Interviewer: Which surface does this nanobody cover on its target, the Moraxellaceae preprotein translocase subunit SecB?

Designer: Mainly a face of β-strands, with a hydrophobic middle and charged edges, plus neighboring loops and helices. Every structure and binding effect here comes from computation rather than measurement.

Interviewer: The target sequence is MNIQLISTKAVAIDLSPLEDILEGDMENETNFSFDFNPVFDDNLEFANKFLVAYFGEMRSYKEQFECKVVYIAEFEVDETITSDFLKGNFALINAPAIGYPYFRAFYSNFLLNAGYEPKILPTINFVQLRDDKLKEMDKHPEA

The starting nanobody is DVQLQASGGGSVQAGGSLRLSCVASQNSFRFYMAGWYRQVPGSQRERVALILVDRIFYAGSVEGRFTISRDNAKNSIYLQMNNLKPEDSAVYYCRARNGREYWGQGTQVTVSS

In silico complex, binder last:
């Protein structure tokens, strides 16, 4: 199966001052939360495109900001996509890993251009994230 | 910590309607991703409807009958369910993301023939 990245787009950006300083938060640390979801329109007969949505949240107590970014990477494949595809390695590892450098570069450049110190987003272990996502899918529905 | 509270389930005759609600415990909770999923015993959780920022996706089996919506000012998401069928019977779970992902506890929908 061949996967082609065909477009990327930031679809939501929320940059704001930190208003709620939590007790026990470490000064001079940048906290970064990251997740992603593959998505496709399963109404399409012969669907061959899907999305990876990236969700980032950065909180900097040193610089007193919070920034949430939602970023979409669109992919085209050379086969018809089924619901089982979204549980496979192409959707949970390969495609997310291809799009992440674009998301990372956008996030870092946006914050730099907004006047904050350079930020290097972490390396992501997409194999571990795939494993975590599959464990959540196997849990009881109420989990 | 944010909790999602799902409600609005119940028993209804085929052809009837129900409106599900899901309320986040945080005021003015912005829903970047919001969705409804359903599960019947012995099956995997199925996506019913999803809002991803400005895009909306429906399962083919519910398109035209169900409508998802969100109200960020009321920290709520909704699922209007019309022309219900017995195969729509399931536990319905809401899902939301504002940075972290949250799931509601579920609400039972039962549609009688």
């Amino acid at each position: 199966m061949n996967i082609q990245l065909i477009s990327t787009k930031a679809v939501a950006i929320d940059l704001s001052p930190l208003e709620d300083i939590l007790e026990g938060d470490m000064e001079n640390e940048t906290n970064f939360s990251f997740d992603f979801n593959p998505v496709f329109d399963d109404n399409l007969e012969f669907a061959n495109k899907f999305l990876v949505a990236y969700f980032g949240e950065m909180r900097s107590y040193k610089e007193q900001f919070e920034c949430k970014v939602v970023y979409i990477a669109e992919f085209e494949v050379d086969e018809t996509i089924t619901s089982d595809f979204l549980k496979g390695n192409f959707a949970l590892i390969n495609a997310p890993a291809i799009g992440y450098p674009y998301f990372r570069a956008f996030y870092s450049n946006f914050l730099l251009n907004a006047g904050y110190e350079p930020k290097i987003l972490p390396t992501i272990n997409f194999v571990q994230l795939r494993d975590d996502k599959l464990k959540e899918m196997d849990k009881h529905p109420e989990a | 910590d944010v909790q999602l509270q799902a409600s609005g389930g119940g028993s209804v005759q085929a052809g009837g309607s129900l409106r599900l609600s899901c309320v986040a415990s945080q005021n003015s909770f912005r829903f970047y991703m919001a969705g409804w999923y359903r599960q019947v015993p012995g099956s995997q959780r199925e996506r019913v409807a999803l809002i991803l920022v400005d895009r909306i996706f429906y399962a083919g089996s519910v398109e035209g009958r169900f409508t998802i919506s969100r109200d960020n000012a009321k920290n709520s998401i909704y699922l209007q369910m019309n022309n219900l069928k017995p195969e729509d019977s399931a536990v319905y779970y809401c899902r939301a993301r504002n940075g972290r992902e949250y799931w509601g506890q579920g609400t039972q929908v039962t549609v009688s023939s």

How do we refer to their residues?

Designer: Numbering runs sequentially along each chain, without an antibody scheme. Target residues are introduced with "SecB"; the others belong to the binder. Each design is compared with the parent sequence, the best so far.

Interviewer: What happens with Leu52→Met in CDR2 and Gly99→Ala in CDR3?

Designer: The pair is predicted to impair binding severely. Leu52 rests against SecB Ala53, Phe55 and Ile72, and methionine keeps only the isoleucine contact, so its unbranched chain may fill this hydrophobic patch poorly. Alanine adds little, while the hydrogen bonds from Tyr32 to SecB Asp14 and from Asn98 to SecB Lys68 disappear.

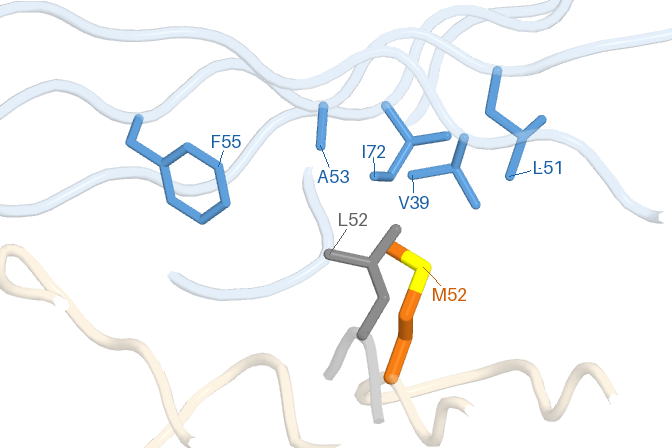
Leu52→Met near SecB Ala53, Phe55 and Ile72, with the old side chain gray, the new one orange and target residues blue. Here and below, any dashes link polar atoms that lie close in one sampled model; some don't hold up in repeat predictions, and the text doesn't count them.

Interviewer: And Tyr32→His in CDR1 with Leu52→Phe?

Designer: This design is far inferior by the score. Tyr32 originally lies against SecB Ala12 and Val70 as well as bonding to SecB Asp14. The new complex cannot be placed reliably, so there are no contacts to show which substitution is responsible.

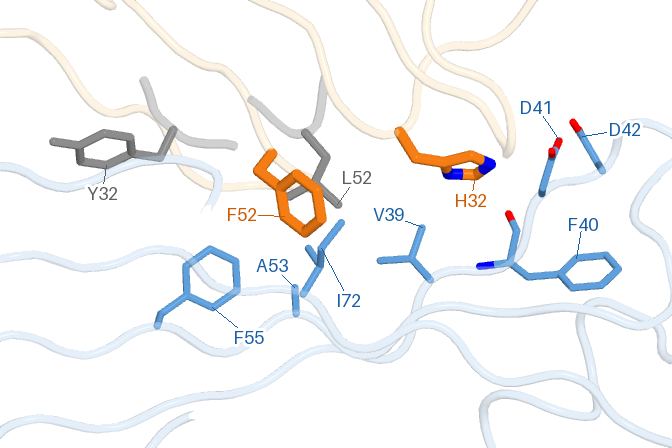
Leu52→Phe and Tyr32→His, shown with SecB Val39, Ala53, Phe55 and Ile72.

Interviewer: How about Phe57→Leu in CDR2 and Arg95→Val in CDR3?

Designer: They are predicted to destabilize the complex. Phe57 spans SecB Val39, Phe40 and Asp41; leucine misses the middle one, and Leu50 also loses SecB Val39. A broad ring probably covers this stretch better, although the valine also removes the faint contact of Arg95 with SecB Asn37.

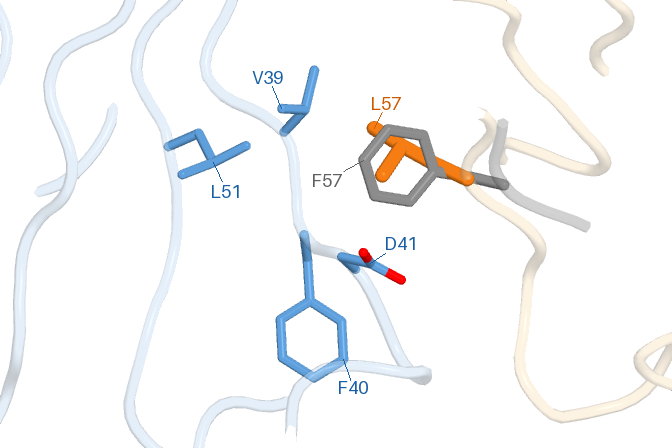
Phe57→Leu beside SecB Val39, Phe40, Asp41 and Leu51.

Interviewer: What about Arg55→Lys in CDR2 with Arg95→Lys?

Designer: The design is about level by the score, and the parent sequence stays. Both substitutions preserve a long, positively charged side chain. Lys55 leans on SecB Leu51 as arginine does, and Lys95 gives up only a marginal contact.

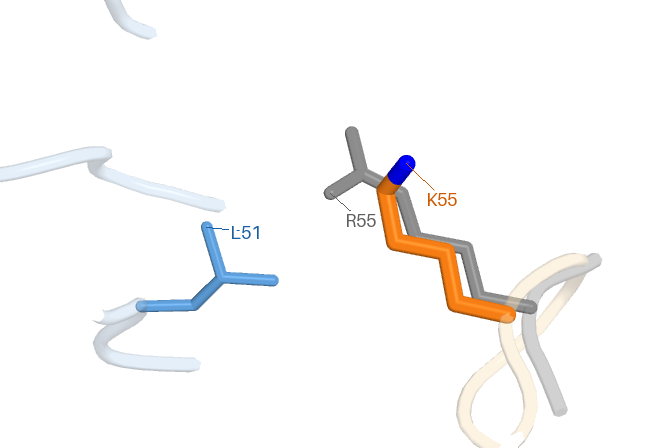
Arg55→Lys next to SecB Leu51.

Interviewer: Take Ala59→Tyr in CDR2 and Gly99→Ser.

Designer: Predicted binding is impaired. Both positions previously only graze the target. Tyr59 now hydrogen-bonds to the backbone of SecB Phe40, and Ser99 to SecB Glu57. However, framework Arg47 loses its own bond to that backbone, and Asn98 its bond to SecB Lys68. The new interactions seem to come at the expense of existing ones.

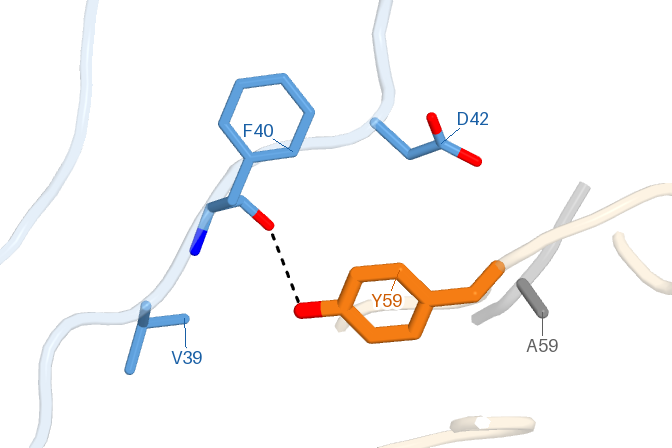
Ala59→Tyr with SecB Val39, Phe40 and Asp42.

Interviewer: What do Leu52→Tyr and Gly99→Asp do?

Designer: They are predicted to destabilize the complex greatly, and its arrangement becomes too uncertain to read. Tyrosine might crowd the patch that holds leucine, and aspartate might repel nearby SecB Glu57, but both ideas rest on chemistry alone.

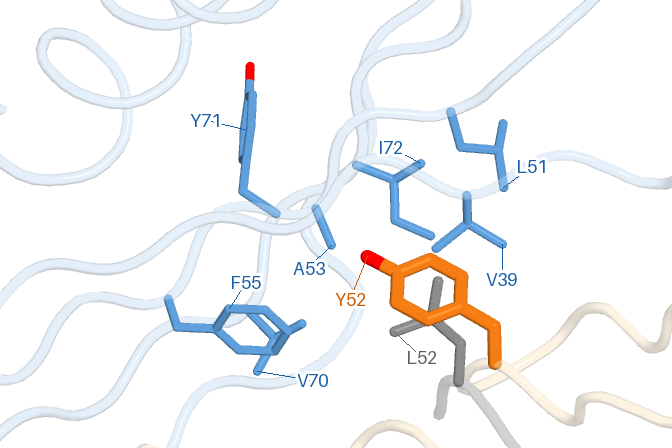
Leu52→Tyr among SecB Ala53, Phe55, Val70 and Ile72.

Interviewer: And Glu101→Tyr alone, in CDR3?

Designer: It is predicted to improve binding and becomes the parent sequence. Glutamate sits near SecB Asp35, one negative charge beside another. Tyrosine merely brushes SecB Asn37, so relief of that repulsion is the likelier benefit. Arg97 also gains a hydrogen bond to SecB Asn37, and Tyr32 settles against SecB Asp14.

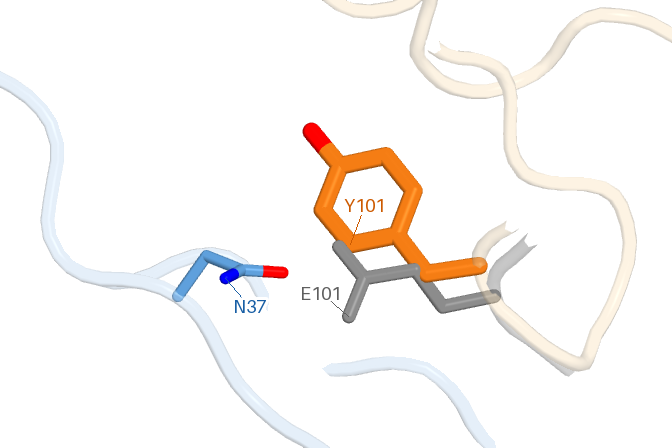
Glu101→Tyr near SecB Asn37.

Interviewer: How does Leu52→Ile fare by itself?

Designer: It is inferior by the score. In the parent sequence, leucine touches SecB Ala53 and Ile72; isoleucine touches SecB Ala53 and Phe55, and the binder shifts. Framework contacts form with SecB Met137 and Asp138, but Arg47 loses its bond to the SecB Phe40 backbone and Leu50 leaves SecB Val39. With size and hydrophobicity unchanged, side-chain shape appears to matter here.

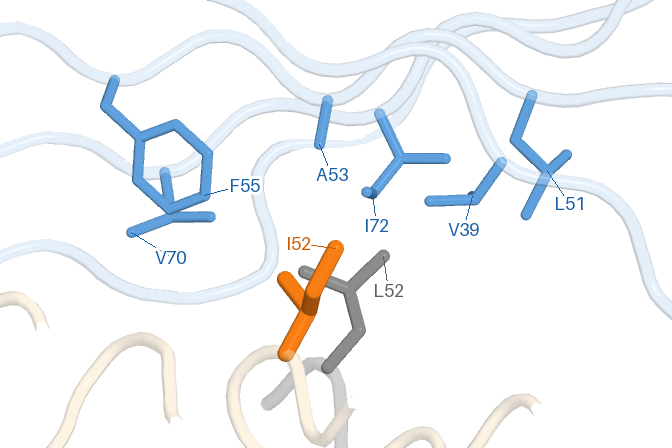
Leu52→Ile with SecB Val39, Ala53, Phe55 and Ile72.

Interviewer: What comes of Tyr32→Leu and Tyr101→Phe?

Designer: A large impairment of binding is predicted. Tyr32 contacts SecB Ala12, Asp14, Lys68 and Val70, with a hydrogen bond to the aspartate. Leucine has neither ring nor hydroxyl and retains only the valine. Phe101 actually sits closer against SecB Asn37, so position 32 is the likelier cause, though it is not isolated.

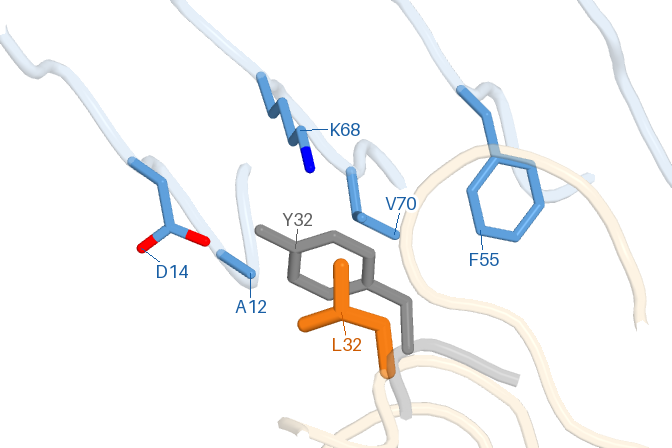
Tyr32→Leu beside SecB Ala12, Asp14, Lys68 and Val70.

Interviewer: Consider Arg55→Tyr with Arg95→Thr.

Designer: The complex is predicted to be destabilized. Here Arg55 reaches both SecB Leu51 and Ile72, whereas the stiffer tyrosine reaches only the leucine. Neither residue at 95 holds a lasting contact. In CDR1, Arg30 loses its salt bridge to SecB Asp14 and Tyr32 its packing there, distant effects that the local contacts do not explain.

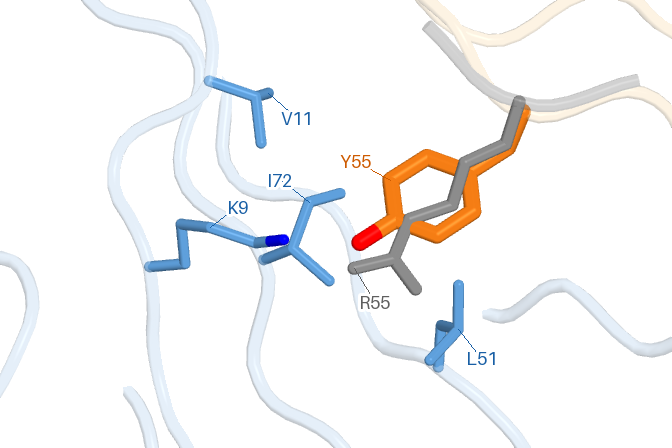
Arg55→Tyr near SecB Lys9, Val11, Leu51 and Ile72.

Interviewer: What about Asn98→Phe and Gly99→Thr in CDR3?

Designer: This design is superior by the score, and both substitutions enter the parent sequence. Asn98 offers a hydrogen bond to SecB Lys68; phenylalanine instead spreads across two strands, covering SecB Phe55 to Glu57 and Lys68 to Val70. Thr99 meets SecB Ser33, Phe34 and Phe55, where glycine has almost no contact. The added burial probably outweighs the lost bond, though the credit cannot be divided.

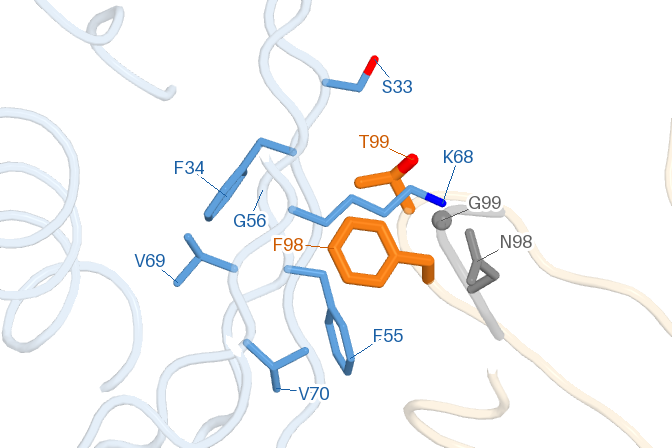
Asn98→Phe and Gly99→Thr with SecB Ser33, Phe34, Phe55, Lys68 and Val70.

Interviewer: And Met33→Ser in CDR1 together with Leu52→Ile?

Designer: These are predicted to destabilize the complex sharply. Met33 lies against SecB Asn37 and Phe55, which the short serine no longer reaches. Ile52 trades the contacts with SecB Ala53 and Ile72 for SecB Val39. Thinner packing in the middle of the interface probably outweighs the hydrogen bonds gained by Thr99 and Tyr101.

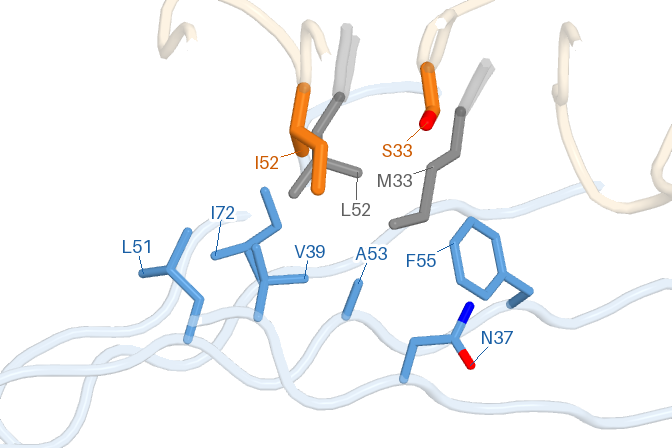
Leu52→Ile and Met33→Ser with SecB Asn37, Val39, Ala53, Phe55 and Ile72.

Interviewer: How do Ala34→Met in CDR1 and Arg97→Gln in CDR3 compare?

Designer: They are predicted to stabilize the complex, and both carry forward. Arg97 forms a salt bridge with SecB Asp35 but also lies near positive SecB Lys133. Neutral glutamine avoids that repulsion and hydrogen-bonds to SecB Asp35, Asn37 and the Phe36 backbone. Position 34 stays off the target, so any contribution from methionine is presumably indirect. CDR1 also rearranges: Arg30 and Tyr32 lose their bonds to SecB Asp14, while Phe31 gains SecB Ala12 and Ile13, and Ser28 meets SecB Lys68.

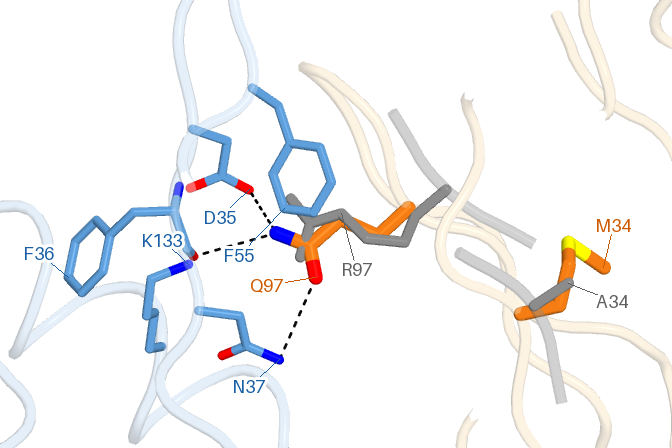
Arg97→Gln and Ala34→Met, shown with SecB Asp35, Phe36, Asn37 and Lys133.

Interviewer: What is the effect of Thr99→Lys and Tyr101→Lys?

Designer: The design is inferior by the score. Lys99 gains a salt bridge to SecB Glu57 but abandons threonine's packing against SecB Ser33, Phe34, Phe55 and Gly56. Tyr101 now rests on SecB Glu136, and lysine replaces that contact with a positive charge near SecB Lys133. Arg95 also loses a salt bridge to SecB Glu136, so the new ion pair seems a poor exchange.

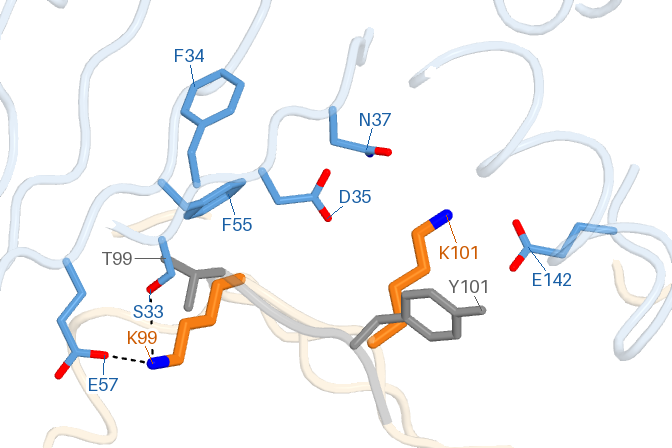
Thr99→Lys and Tyr101→Lys with SecB Ser33, Phe34, Phe55 and Glu57.

Interviewer: And Ser28→Arg in CDR1 with Phe98→Trp?

Designer: The prediction is that they impair binding. Tryptophan keeps the contacts of phenylalanine and adds a hydrogen bond to SecB Glu57. Arg28 touches SecB Lys68 as serine does, but now two positive charges meet, a plausible cost. Farther away, Arg47 and Glu63 lose their bonds to SecB Asp42 and Asn43, respectively.

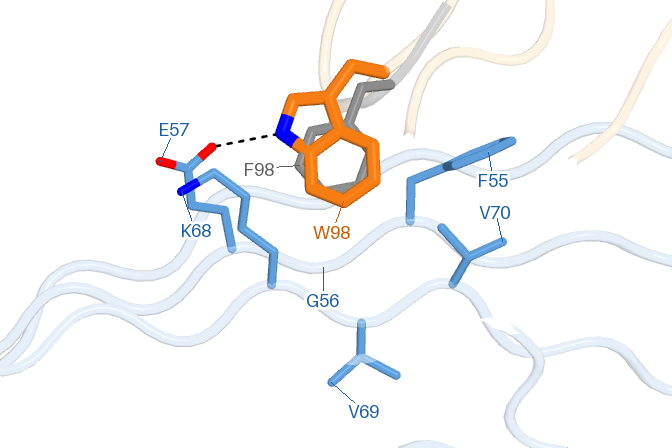
Phe98→Trp over SecB Phe55, Gly56, Glu57, Lys68 and Val70.

Interviewer: What about Arg30→Leu and Met33→Trp, both in CDR1?

Designer: By the score, this design is much inferior. Leu30 gives up the light contact of arginine with SecB Ala12 to Asp14. Trp33 touches the same residues as methionine, SecB Asn37, Val39 and Phe55, but Gln97 loses its packing against SecB Asn37 and its bond to the SecB Phe36 backbone. The bulky ring may be crowding the glutamine.

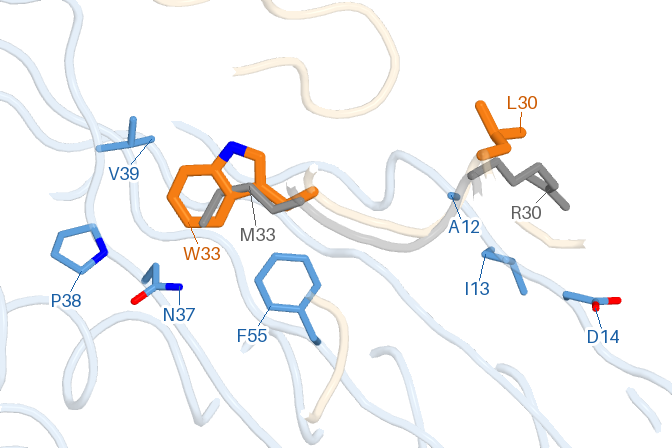
Met33→Trp and Arg30→Leu with SecB Ala12, Asp14, Asn37, Val39 and Phe55.

Interviewer: How about Phe31→Tyr in CDR1 and Tyr58→Trp in CDR2?

Designer: Together they are predicted to destabilize the complex. Phe31 nestles among SecB Ala12, Ile13, Asp14, Lys68 and Val70, while tyrosine keeps only the lysine, perhaps because its hydroxyl does not fit. Trp58 makes firmer contact with SecB Asp42, which apparently does not compensate.

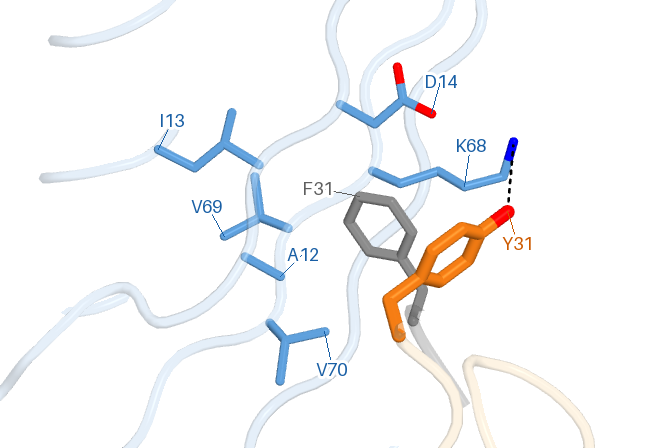
Phe31→Tyr beside SecB Ala12, Ile13, Asp14, Lys68 and Val70.

Interviewer: Which design is best overall?

Designer: The one carrying Ala34→Met, Arg97→Gln, Asn98→Phe, Gly99→Thr and Glu101→Tyr. It is far superior to the start by the score, and its interface is predicted with confidence.

Its sequence is DVQLQASGGGSVQAGGSLRLSCVASQNSFRFYMMGWYRQVPGSQRERVALILVDRIFYAGSVEGRFTISRDNAKNSIYLQMNNLKPEDSAVYYCRAQFTRYYWGQGTQVTVSS

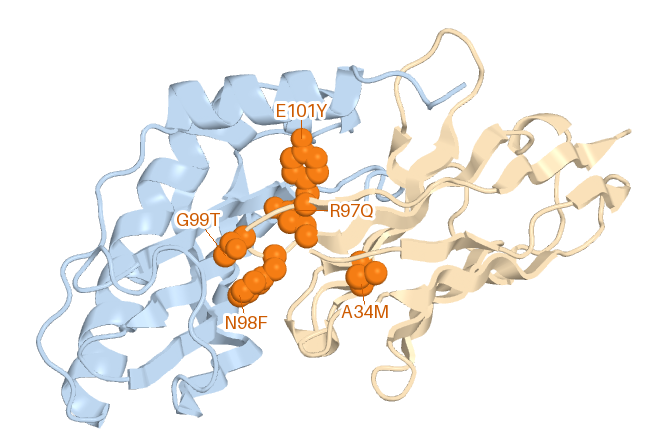
The whole final complex, with the target pale blue, the binder pale orange and side chains that differ from the start as orange spheres.

Interviewer: So what does this target want from a binder?

Designer: The predictions favor close hydrophobic packing around SecB Phe55 and Val70, supplied by Phe31, Met33, Leu52, Phe98 and the compact Thr99. Beside them, Phe57 provides a ring over SecB Val39 to Asp41, and Arg47 bonds to SecB Phe40 and Asp42. Near SecB Asp35 and Lys133, where opposite charges lie close together, they favor neutral side chains: an amide at 97 for hydrogen bonds, and tyrosine at 101.

They disfavor like charges beside SecB Asp35, Lys68 or Lys133, and new polar bonds that displace existing contacts. Designs that replace Met33, Leu52 or Tyr32 all fare worse, although among these only Leu52→Ile is assessed alone. Across this surface, fit appears to count for more than side-chain size.